The binder covers a largely acidic surface of a DUF6985 domain-containing protein from Flavobacteriaceae, made of helices and loops with aromatic and aliphatic side chains among the carboxylates.

Target: MEGEIYLSSWNEFENKKSDFLFEYSIGGDSILETEEIKTYQHKANEYLIKNEEGIKNEILNALVIKYPEIQDIYDFEPDEKKELMPDVIDPNDFKKLIELIRIHFLNIKKDDIGYIGFEFDCKWDIEHGLGIMIHKNRIIKIGGADTSFMEWIAEEDLLNEE

Starting 91-residue binder: SLEEEEEELEEEIEEVLREIKELQQALEEIQLEDARGVRDRYRRRRAGLPPPGGAADLIKAEMAFLMEAIQQGFDYLRQLREALRAVRAAQ

A model of the two together, with the target as the first chain:
Amino acid sequence: MEGEIYLSSWNEFENKKSDFLFEYSIGGDSILETEEIKTYQHKANEYLIKNEEGIKNEILNALVIKYPEIQDIYDFEPDEKKELMPDVIDPNDFKKLIELIRIHFLNIKKDDIGYIGFEFDCKWDIEHGLGIMIHKNRIIKIGGADTSFMEWIAEEDLLNEE
Amino acid sequence: SLEEEEEELEEEIEEVLREIKELQQALEEIQLEDARGVRDRYRRRRAGLPPPGGAADLIKAEMAFLMEAIQQGFDYLRQLREALRAVRAAQ
Repeated sequence: MEGEIYLSSWNEFENKKSDFLFEYSIGGDSILETEEIKTYQHKANEYLIKNEEGIKNEILNALVIKYPEIQDIYDFEPDEKKELMPDVIDPNDFKKLIELIRIHFLNIKKDDIGYIGFEFDCKWDIEHGLGIMIHKNRIIKIGGADTSFMEWIAEEDLLNEE
Repeated sequence: SLEEEEEELEEEIEEVLREIKELQQALEEIQLEDARGVRDRYRRRRAGLPPPGGAADLIKAEMAFLMEAIQQGFDYLRQLREALRAVRAAQ
């Protein structure tokens, strides 16, 4: 199940038209196909919309912290690095490097609110992209685009709280 | 006995957790190898060279297999933990 979502803070960040709509998908990588949007997915959407700017800031701040580790993994030569992975000091530096493509509302919940995945394109890896899984305003994991929809990542988070 | 069932479930849970950890470590290792491949393919594209054959597809297939295996491990772990809770509640 797919649709469109209005995210005013992300529109502004990416300099999109004021009425631009991002895509969303329901269920992540769940094998179980369902045509119903679960209550906890509705609550996840409501939380996201109500707290969008704060969540965007949490995501970008977490990415600023993670980014040097990602730079080390790819280890581009200086000329390549300037184009693909220039140093980042401020969250706004990511405007040139990433683009939000899709939101995933997963079939897994914590405290009656579903997990959400953010799927991005990124300049340094056009093959795998960038994915960030969250729950409410908490950053769970940053990785390739698959991180934005793999159910086991949310399941692992539930286990760690136990 | 319930006590024997509890012990068997606890042992199975520990075994599944070890298997999941091994799969996650393997995934991490292949992801690092894959990042090197991305860099090499970028350099080839910049140089106007064709993409290399074969090996990239095998790496992607292995990553997909590991991701699916990890998910199956968590699905089974959830079932075991539910069973363990039921056995403990019955005592």

All structures and binding effects described here are computed predictions, not experimental measurements. Binder helix 1 lies along target residues 73–84 and the loop around E127, while helix 2 meets target residues 146–162. Each design is compared with the parent, the best sequence up to that point.

Design 1, K60L/E68S/I70Y/R81N, scores far below the parent. The binder loses the salt bridges from K60 to target E127 and from R81 to target E162, while position 68 has no steady contact either way. Y70 keeps the contact with target W152 and adds M150, but the pose shifts and binder Q71 leaves W152, perhaps displaced by the larger ring.

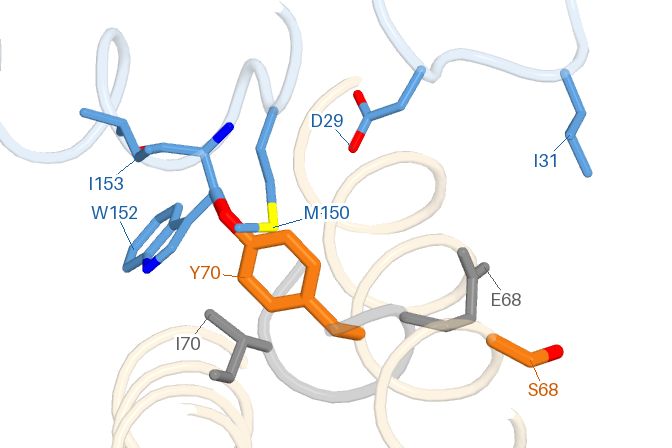
I70Y and E68S near target M150 and W152, with old side chains gray, new ones orange and target residues blue. In every panel, a dashed line is a polar contact in that particular model; the text follows the consensus of the predictions, so the two can differ.

Design 2, L32I/V38I/R39E/F74R, is a much poorer predicted binder. It cannot be placed reliably on the target, so its contacts are unknown. Plausibly, E39 is repelled by the acidic surface, and R74 cannot replace the phenyl ring lying against target W152 and L159.

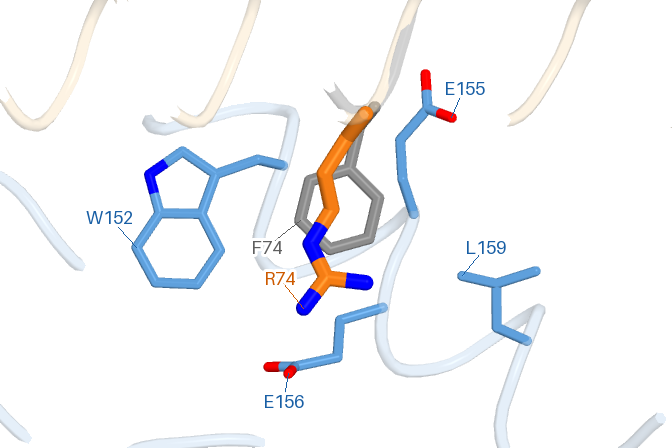
F74R, overlaid on the parent's pose, with target W152, E155, E156 and L159.

Design 3, R39K/R41N/Y42F/R45V, is expected to reduce affinity. K39 still hydrogen-bonds to the target backbone, and F42 still touches target L84. However, N41 and V45 give up the arginines' salt bridges to target E127, a likely cost.

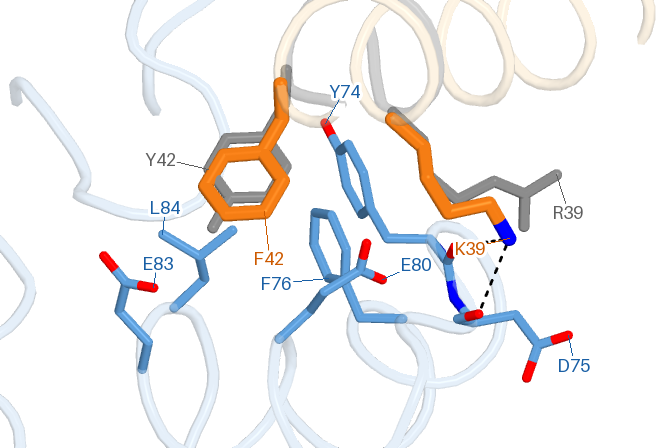
R39K and Y42F beside target Y74, D75, F76, E80 and L84.

Design 4, Q24E/Y42R, is predicted to stabilize the complex. R42 retains the tyrosine's contact with target L84 and adds salt bridges to E80 and E83, as suits a long side chain with a charged tip. E24 gains contact with target W152 but trades a hydrogen bond to E156 for likely repulsion. The arginine seems the more probable source of the gain, and both edits carry forward into the new parent.

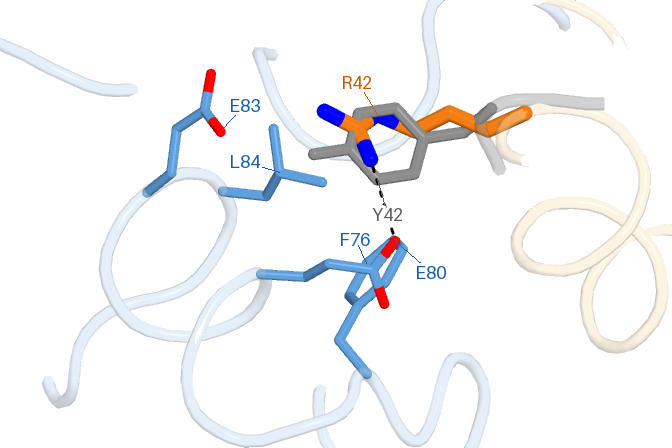
Y42R with target F76, E80, E83 and L84.

Design 5, V38R/K60Q/R78N/R81Y, is predicted to bind far more weakly. R38 forms a salt bridge with target D125 but abandons the valine's packing against Y74, while position 60 remains marginal. N78 and Y81 still reach target E155 and L159, respectively, but the salt bridges to E155 and E162 disappear. These losses may outweigh the new charge pair.

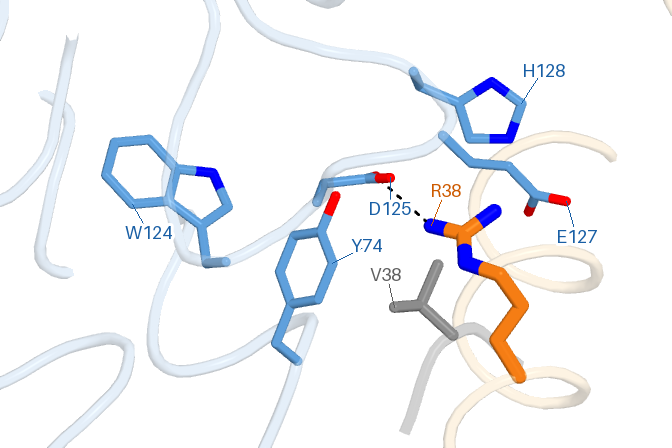
V38R among target Y74, D125, E127 and H128.

Design 6, R39F/R42M, is predicted to destabilize the complex considerably. F39 and M42 preserve nonpolar contact with target F76 and L84, but lose the salt bridges to D75, E80 and E83. Although binder R46 picks up target E83, the result suggests that packing alone is insufficient here.

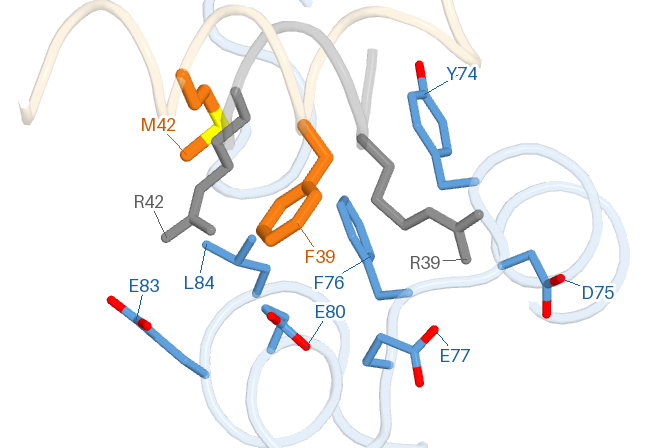
R39F and R42M facing target D75, F76, E80, E83 and L84.

Design 7, R43L/R45E, scores below the parent. The arginines pair with target E80 and E127, whereas neither replacement makes a lasting contact. Binder R46 takes over E80, but reduced positive charge probably suits this surface less well.

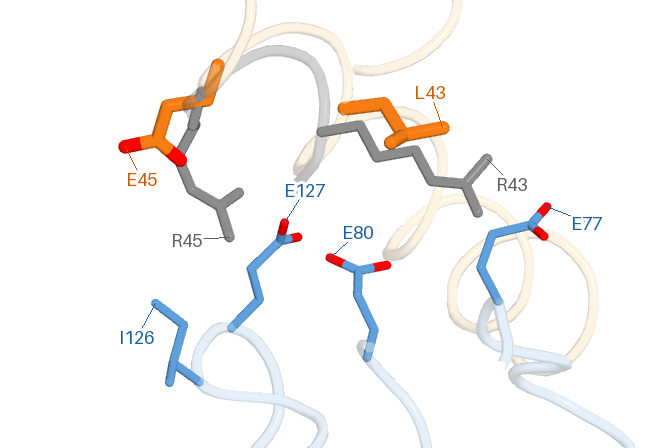
R43L and R45E near target E80 and E127.

Design 8, I30T/D34A/M67N/Q72A, is expected to enhance affinity. A34 stays against target H128, giving up a hydrogen bond but removing a negative charge near E127. N67 keeps the contact with target M150 and adds a hydrogen bond to W152. Either edit could explain the gain, which comes despite binder R45 losing its salt bridge; positions 30 and 72 have no steady contact before or after. This design becomes the parent, with all four edits retained.

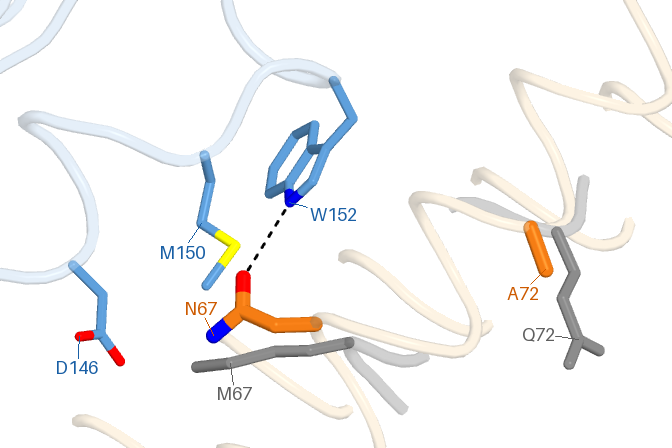
M67N and Q72A, shown with target D146, M150 and W152.

Design 9, A34V/R46Y/I70S/Q71N, is a far poorer predicted binder. V34 still touches target H128, but Y46 loses the arginine's salt bridge to D79. S70 offers target W152 less nonpolar surface, and the shorter N71 keeps its hydrogen bond to the W152 backbone while exchanging E151 and E155 for D29. The cost may be spread over both helices.

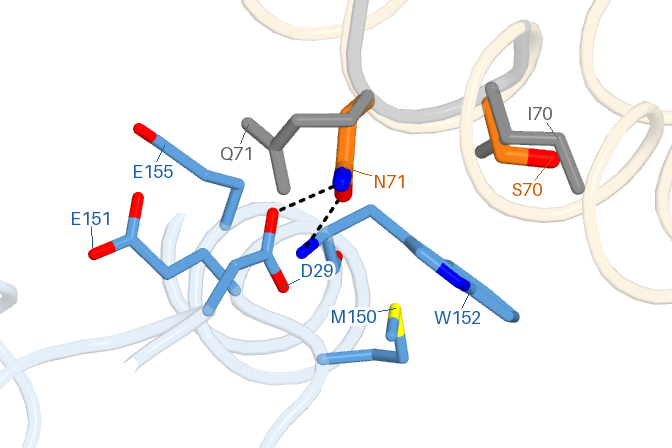
Q71N and I70S with target D29, E151, W152 and E155.

Design 10, E24Q/Q31E/R46K/F74V, is predicted to bind more weakly. Q24 restores the hydrogen bond to target E156, and position 31 remains without steady contact. K46 loses target D79 and only grazes E80, while V74 no longer reaches E156. Shorter reach at these two positions may be responsible.

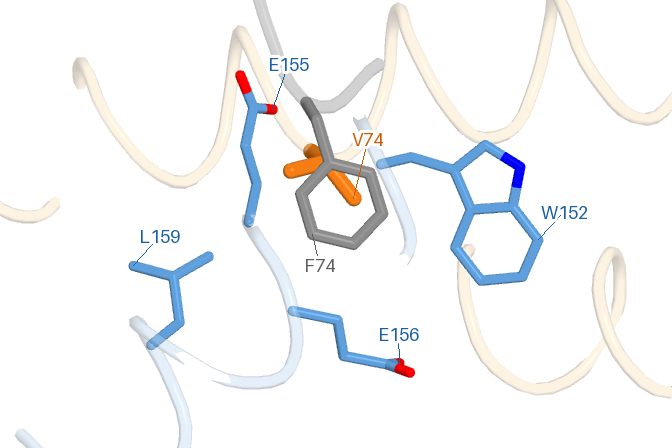
F74V beside target W152, E155, E156 and L159.

Design 11, V38A/N67M/F74Y/R81K, is expected to reduce affinity sharply. A38 moves from target Y74 to E127, and M67 forfeits the hydrogen bond to W152. K81 keeps the salt bridge to target E162 but leaves L159, which the binder's new tyrosine now touches. Binder R39 also loses target D75, so the decline cannot be assigned to one edit.

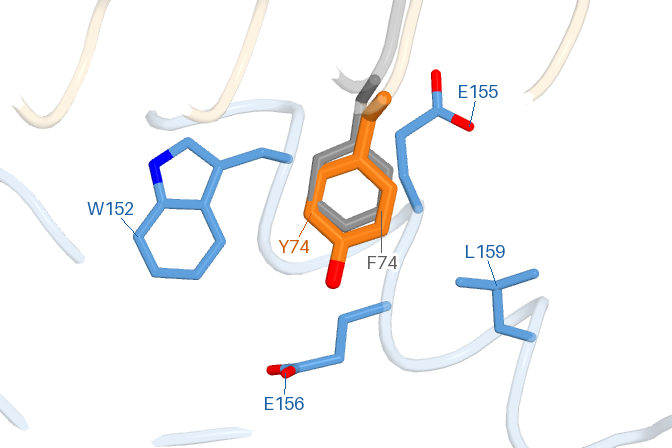
F74Y with target W152, E155, E156 and L159.

Design 12, E24T/A35V/R42F/I70Q, scores below the parent. T24 leaves target W152, Q70 stays against it, and V35 adds contact with I73. F42 rests on target E80 and L84 but cannot form the arginine's salt bridges, again suggesting that charge matters at this position.

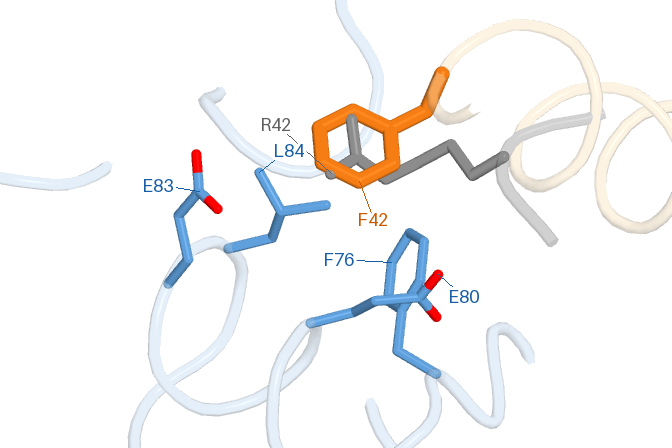
R42F among target F76, E80, E83 and L84.

Design 13, E24V/L32A/I70V/Q71E, is predicted to destabilize the complex. V24 and V70 both maintain contact with target W152, but A32 hardly reaches I73. E71 replaces the glutamine's hydrogen bonds with a negative charge near target D29 and E155, which is probably unfavorable.

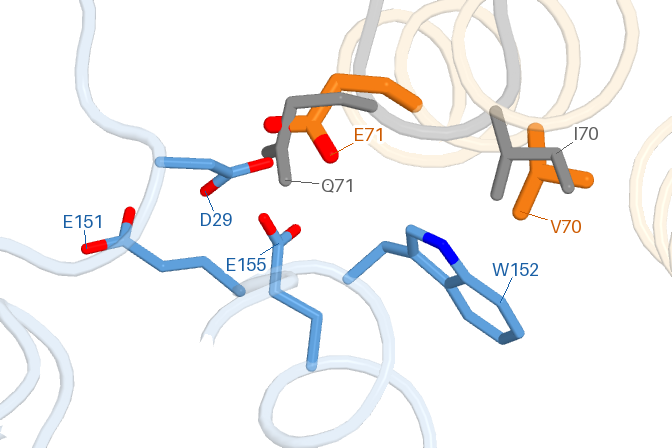
Q71E and I70V near target D29, W152 and E155.

Design 14, E24P/L32F/R39W/R81M, is predicted to bind much more weakly. P24 and F32 still touch target W152 and I73, although proline may strain the helix. W39 finds target F76, E77 and E80 at the expense of the D75 salt bridge, and M81 loses both L159 and E162. The missing charge pairs are a plausible cause.

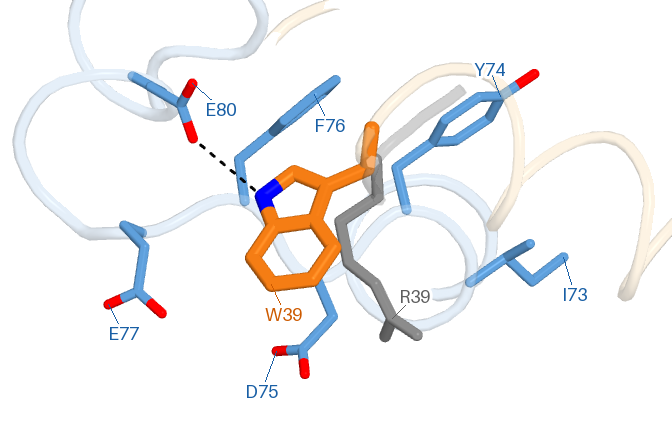
R39W alongside target D75, F76, E77 and E80.

Design 15, E24D/L27M/R42M/R78L, scores far below the parent. D24 and M27 both lose contact with target W152, and the aspartate remains near the like-charged E156. M42 and L78 touch target L84 and E155, but neither can replace the arginines' salt bridges. Packing and charge pairing both appear to suffer.

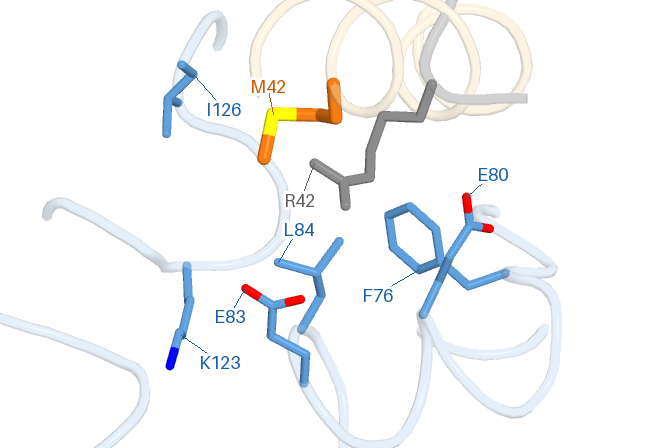
R42M with target F76, E80, E83 and L84.

Design 8 is the best overall. It carries Q24E/I30T/D34A/Y42R/M67N/Q72A, has a confidently modelled interface and is a far better predicted binder than the starting sequence.

Final sequence: SLEEEEEELEEEIEEVLREIKELEQALEETQLEAARGVRDRRRRRRAGLPPPGGAADLIKAEMAFLNEAIQAGFDYLRQLREALRAVRAAQ

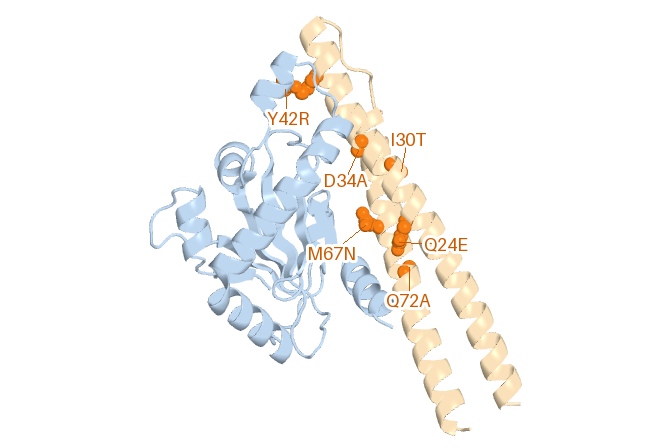
The final complex, with the target pale blue, the binder pale orange and side chains that differ from the start as orange spheres.

Because edits always come in groups, preferences at single positions remain inferences. The predictions favor an arginine-rich helix 1, with binder R39, R42, R43 and R46 facing the target's acidic stretch from D75 to E83, and R41 facing E127. Position 42 appears to need both length and charge, to cover target L84 and pair with E80 and E83. Nonpolar binder L32, A35 and V38 cover target I73 and Y74, and a small neutral residue at 34 suits H128.

Around target W152, the predictions favor packing by binder L27, I70 and F74, with hydrogen bonds from the neutral amides N67 and Q71. Binder R78 and R81 complete this patch by pairing with target E155 and E162. They disfavor exchanging these salt-bridging arginines for neutral residues, adding acids at binder positions 39 or 71, and shrinking the side chains that cover the target's nonpolar patches.